Side-chain changes in a minibinder against a bacterial SET domain protein

The binder covers a patch of a bacterial SET domain-containing protein that spans strands, loops and a helical stretch. The strands offer mostly hydrophobic side chains, a loop beside them carries a glutamate and a glutamine, and the helical stretch presents several arginines.

Target sequence: MGLTDSVESNFGPNGGAIKAAQRISKGTSVFKINGTLVNTPDKYTIQIGEQAHILPDGQLWGFLNHSCDPNCRIVFKNWSLVTTRTILKNEELTFNYLTTEWELAAPFLCGCGAEACLGLIKGLKHLSESQQESLEPHCSPYLAARLRQLETRKMPGISEPRTNP

Starting binder sequence: GLLKEFEEKLDELKDDKDFIKWIKKNKKLKALELLSLFYEFVDEQGIDPTSERAQKMESVVFLAILMN

The two are predicted to dock like this:
Amino acid sequence: MGLTDSVESNFGPNGGAIKAAQRISKGTSVFKINGTLVNTPDKYTIQIGEQAHILPDGQLWGFLNHSCDPNCRIVFKNWSLVTTRTILKNEELTFNYLTTEWELAAPFLCGCGAEACLGLIKGLKHLSESQQESLEPHCSPYLAARLRQLETRKMPGISEPRTNP
Amino acid sequence: GLLKEFEEKLDELKDDKDFIKWIKKNKKLKALELLSLFYEFVDEQGIDPTSERAQKMESVVFLAILMN
């Protein structure tokens, strides 16, 4: 029985979702993220670099929704989706899109219901500095490098000419 | 083809010797692993990940992935 046997897709007029088919223990690897590499993002892609994104190609992980208080996290050592708490049967699996996306291709108003819900989800770029710092330990290597570069630009006396397009 | 384009773009970066060494060592890794390691390399080198220099390097990494 594979790890994907513990989840199932649920499709309705408001789009897809991934729900637990049975109870899933905390710390369980549910999906391995993989797919087709493309240069241009869309609402289904996960960003992995400045001009590099991965398409799900119909794989179940492409139906994962955002939450500001998610029950899963991407572990970037091996790009696995891992549960951060016990998930009950029929509970939706979610992760925080702002741990992979600098600027979302399709911004949306979040309805996750979390106490600290961010409201409009536009990408890590659009969060406050404090919010970015809070998320940094959970961000992809690309986003972490990007945030560190912003910190470097704020340090007087360590300025270099920039060639950013 | 892809191999020719990879070789041409790599040649444009021939003066970036640390990157040349890095890509030759790592070019057979899977897409997500290679790009993750690339951004760790970029960070370790102090290169702005949004710079033209980093984007040229990323293009070479992208081609390496497509060739695998």

The binder has 68 residues and meets the target through helix 3, helix 4 and the loop between them. Each round alters the best design so far, called the parent. All structures and outcomes here come from computation, and none has been measured in an experiment. Changes always refer to binder positions.

Round 1. S36K, in helix 3, scores far below the starting design. The serine donates or accepts a hydrogen bond at target W79, whereas the lysine variant cannot be placed on the target with confidence. A long, charged side chain probably fits poorly in the space that serine occupies.

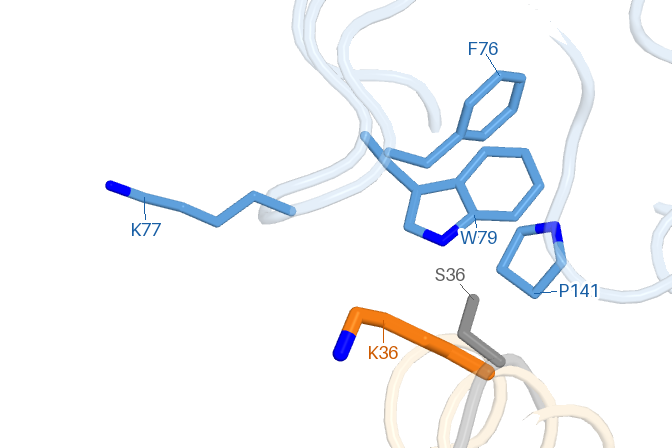
S36K is shown near target F76, W79 and P141, with the old side chain gray, the new one orange and target residues blue. Here and below, any dashes link polar atoms that lie close in one sampled model; the description keeps to bonds found in a majority of the models.

Round 2. Q55F, in helix 4, ranks about level with the parent. Glutamine rests against target E50 and hydrogen-bonds to target Q51, while phenylalanine keeps only the E50 contact. Either that bond is worth little or the ring makes up for it. The change is not kept.

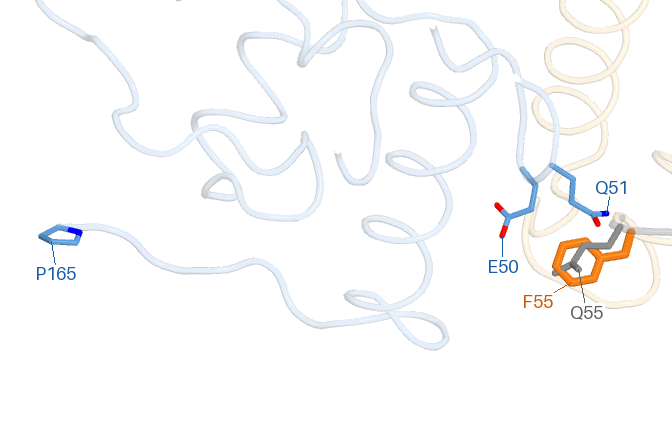
Q55F is shown with target E50 and Q51.

Round 3. With D48L, in the connecting loop, the modelled interface deteriorates. Both side chains lie against target Q149, but only aspartate forms a salt bridge with target R153. Losing that charge pair is the likely cost, and aspartate stays.

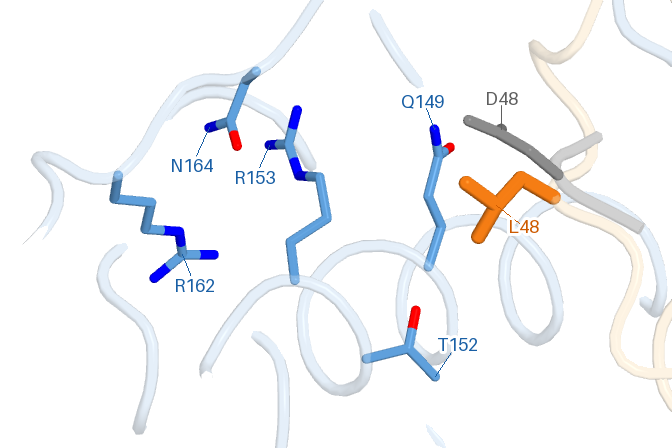
D48L appears beside target Q149, T152 and R153.

Round 4. P49W, at the next loop position, ranks far worse. Proline nestles against target A145, R146 and Q149, and with tryptophan there is no reliable model of the complex. The large ring may not fit against the target helix, and the loop may also miss proline's rigidity.

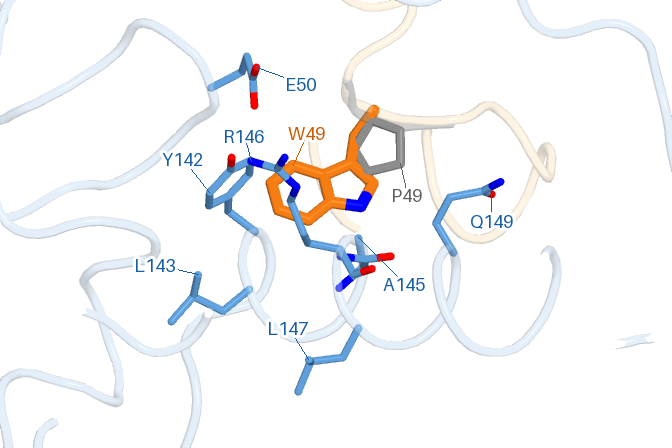
The P49W variant is laid onto the parent's pose, near target A145, R146 and Q149.

Round 5. D43S/D48L scores far below the parent. In helix 3, serine replaces a salt bridge to target R148 with a hydrogen bond and gives up packing against target A145, while leucine again forfeits the bridge to target R153. Since D48L alone costs less, the acid at binder position 43 appears to make its own contribution.

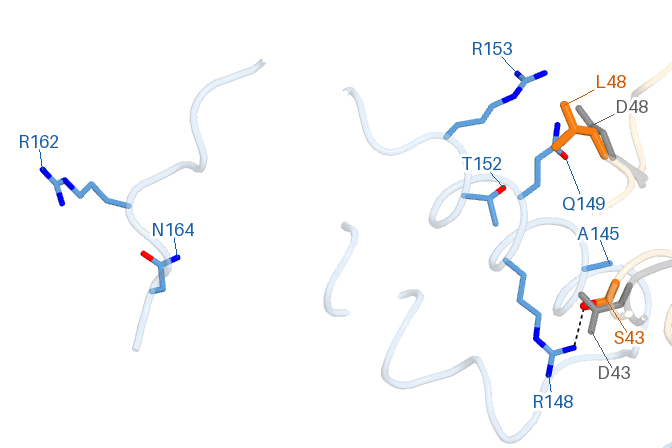
D43S and D48L are shown with target A145, R148, Q149 and R153.

Round 6. Q55K ranks better and becomes the parent. Lysine lies against both target E50 and Q51, with a backbone hydrogen bond to Q51, and binder E58 gains a hydrogen bond to Q51 as well. A positive charge near the target glutamate plausibly supplies what phenylalanine does not, although no salt bridge is modelled.

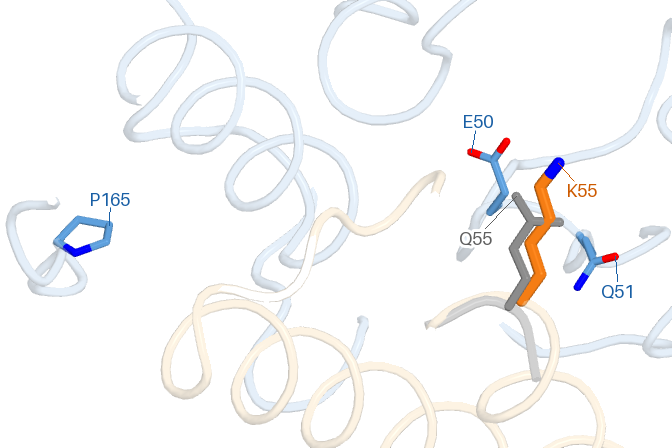
Q55K appears next to target E50 and Q51.

Round 7. Under Y39V/D48Y the modelled interface deteriorates. Valine in helix 3 still touches target P141 and Y142, but lacks tyrosine's reach to target G49 and its hydrogen bond to the E50 backbone. The new loop tyrosine meets target Q149 and T152 but cannot form the salt bridge to R153. Either loss could explain the drop, and neither change is kept.

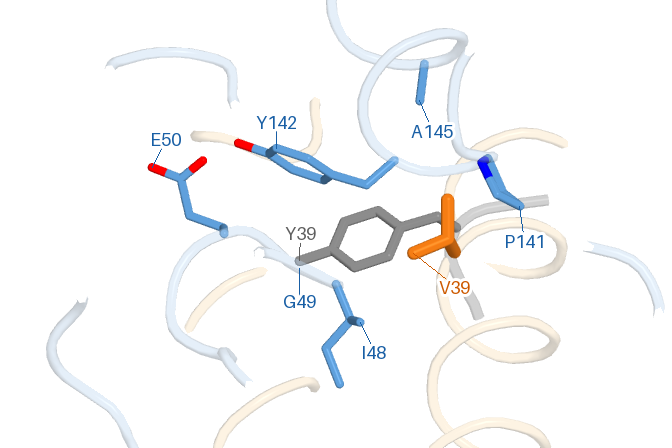
Y39V is shown among target G49, E50, P141 and Y142.

Round 8. L35F, in helix 3, scores above the parent and is carried forward with Q55K. The parent's leucine contacts target I48 and A52, and phenylalanine reaches target L37 too, so the ring seems to fill this hydrophobic patch more fully. Nearby, binder L32 and S36 gain contacts with target I33, W79 and F76, while helix 4 loses the hydrogen bonds to target Q51 gained in round 6.

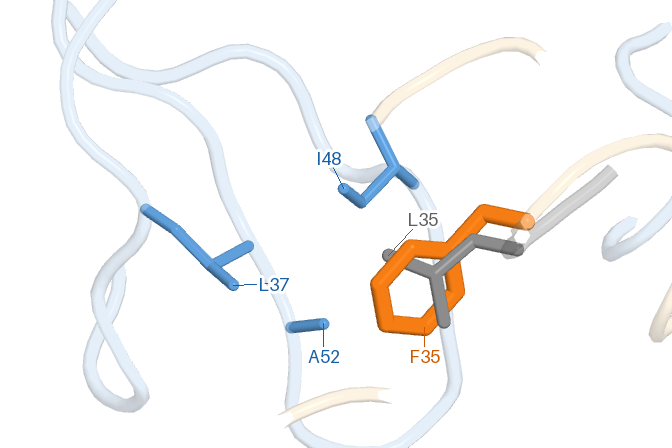
L35F is shown against target L37, I48 and A52.

Round 9. S36W/P49W ranks far worse. In the parent, serine hydrogen-bonds to target W79 and the F76 backbone, and proline sits against the target helix. The variant has no trustworthy placement. P49W has that effect alone in round 4, so this pair says little about tryptophan at position 36.

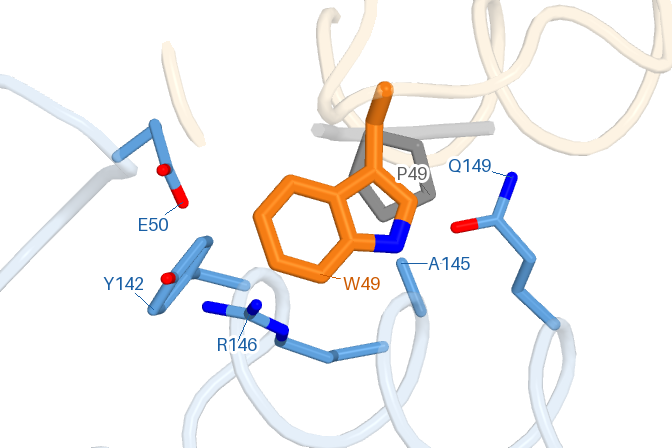
P49W appears with target Y142, A145, R146 and Q149.

Round 10. G46E, in the loop, leaves the modelled interface essentially unchanged. Glycine only grazes target Q149, and glutamate finds no lasting partner. An extra acid near the target's arginines apparently adds little unless it is positioned to pair with one. The parent keeps its glycine.

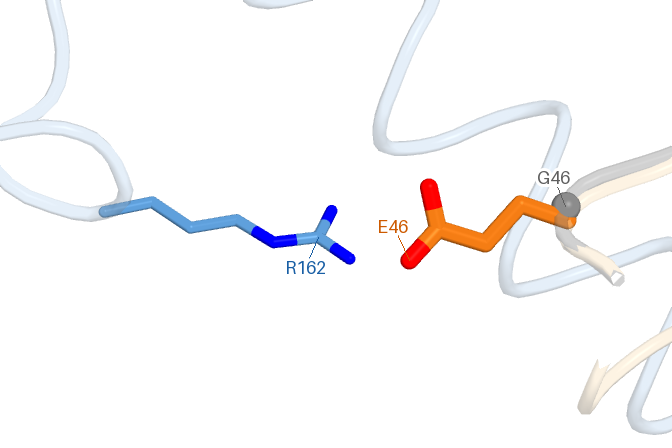
G46E is shown with target R162.

Round 11. S36D/K55E scores below the parent. Aspartate retains the hydrogen bond to target W79 and presses on W79 and P141, but loses the bond to the target's F76 backbone. Glutamate puts a negative charge close to target E50. Repulsion there would fit the gain from lysine in round 6, though the effects of the two changes cannot be separated.

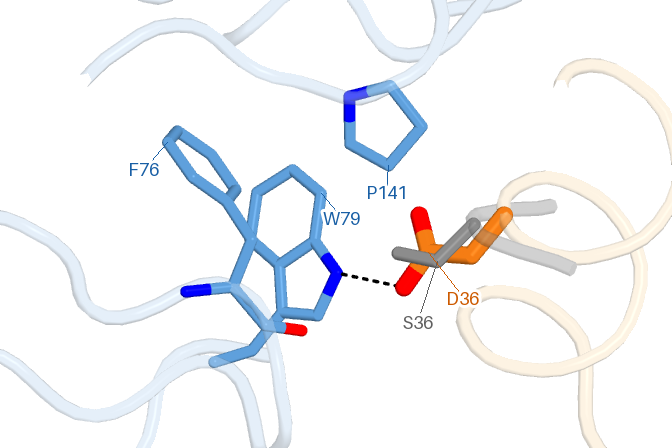
S36D is shown beside target F76, W79 and P141.

Round 12. L32K, in helix 3, ranks worse. Leucine sits among the hydrophobic target residues I33, I54 and W79. Lysine hydrogen-bonds to target N34 and the I33 backbone, but loses the I54 contact and a backbone hydrogen bond to W79. The new bonds seem not to repay the cost of bringing a charge into a greasy patch.

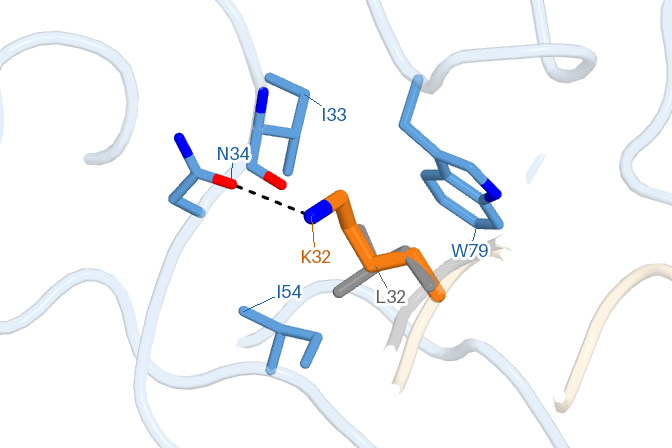
L32K appears among target I33, N34, I54 and W79.

Round 13. With Y39R the modelled interface deteriorates sharply. Tyrosine lies against target G49, P141 and Y142 and bonds to the E50 backbone, whereas the arginine variant yields no dependable arrangement of the two chains. Arginine has length and can form hydrogen bonds, which suggests that the site favors an uncharged aromatic ring.

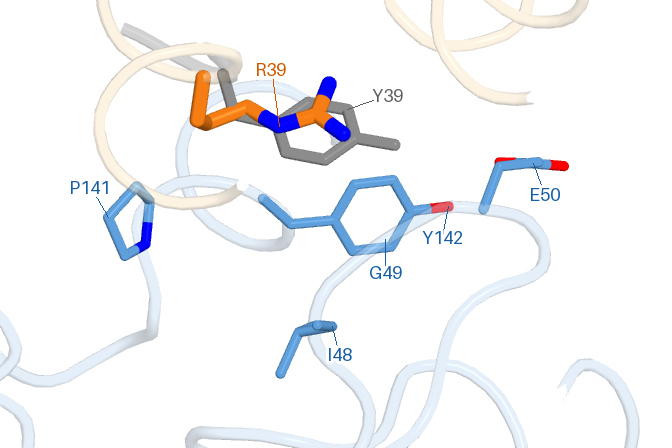
Y39R is shown with target G49, E50, P141 and Y142.

Round 14. L32S/Y39L scores far below the parent. The complex is too uncertain for new contacts to be read. Serine presumably offers too little hydrophobic surface to target I33, I54 and W79, and leucine has no hydroxyl for the target's E50 backbone. The share due to each is unknown.

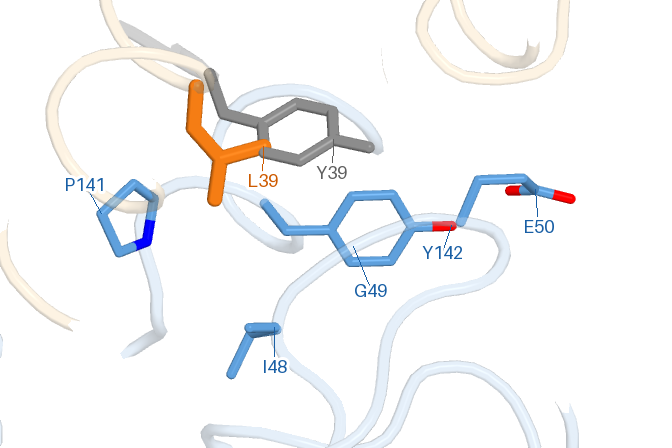
Y39L appears near target G49, E50, P141 and Y142.

Round 15. With E7D/I65A the modelled interface improves, and both changes join the parent. Position 7, in helix 1, has no stable target contact with either acid. In helix 4, isoleucine rests on target L37, whereas alanine only brushes it and binder L66 takes up the contact. The smaller residue may let the helix settle differently, but some contacts elsewhere are lost and neither change is tested alone, so the cause remains unclear.

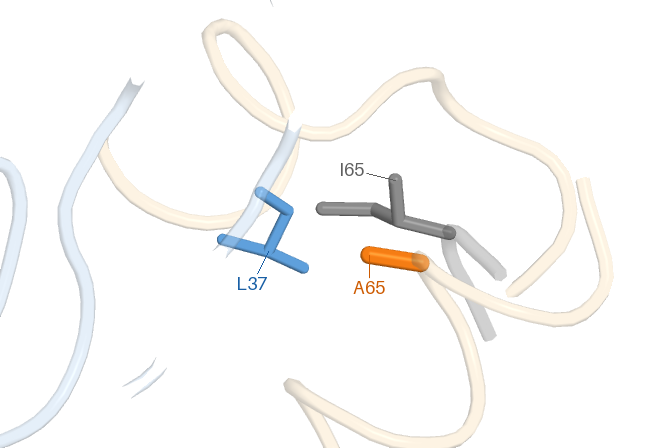
I65A is shown beside target L37.

Round 16. A65W ranks worse and is set aside. Tryptophan restores contact between position 65 and target L37, while binder L66 loses its own. Together with round 15, this suggests that bulk at 65 keeps the neighbouring leucine from a more favorable fit.

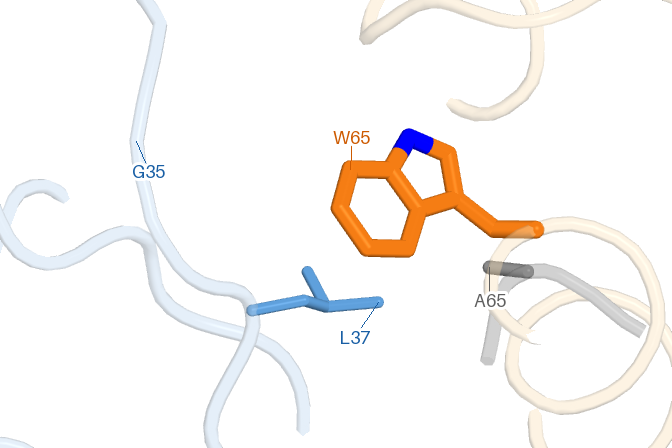
A65W is shown with target G35 and L37.

The best design overall carries E7D/L35F/Q55K/I65A. It ranks far better than the start, and its interface is predicted with confidence.

Final binder sequence: GLLKEFDEKLDELKDDKDFIKWIKKNKKLKALELFSLFYEFVDEQGIDPTSERAKKMESVVFLAALMN

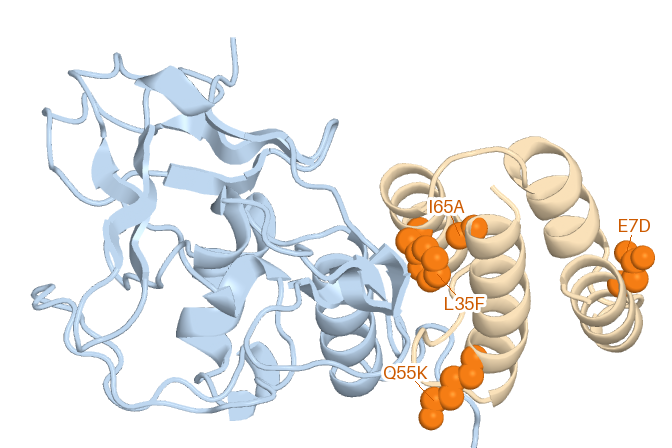
The final complex has the target in pale blue and the binder in pale orange, with side chains that differ from the start as orange spheres.

Against this target, the predictions favor a helix 3 that lays hydrophobic side chains over the strands: leucine at 32 against target I33, I48, I54 and W79, and phenylalanine at 35 against target L37, I48 and A52. Further along, they favor a small serine at 36 for target W79, and a tyrosine at 39 that both covers target P141 and Y142 and bonds to the E50 backbone. Facing the target helix, the preferred residues are aspartates at 43 and 48, paired with target R148 and R153, and a compact proline at 49.

In helix 4, the models favor lysine at 55 near target E50, and probably a small residue at 65 that leaves target L37 to binder L66. Binder E58 bonds to the backbone of target E50 and Q51, and binder F62 covers target L37, V38, N39 and A52, though neither position is varied. The predictions argue against lysine at 32 or 36, tryptophan at 49 or 65, replacing the tyrosine at 39 and giving up either salt bridge. Less directly, they also argue against an acid at 55.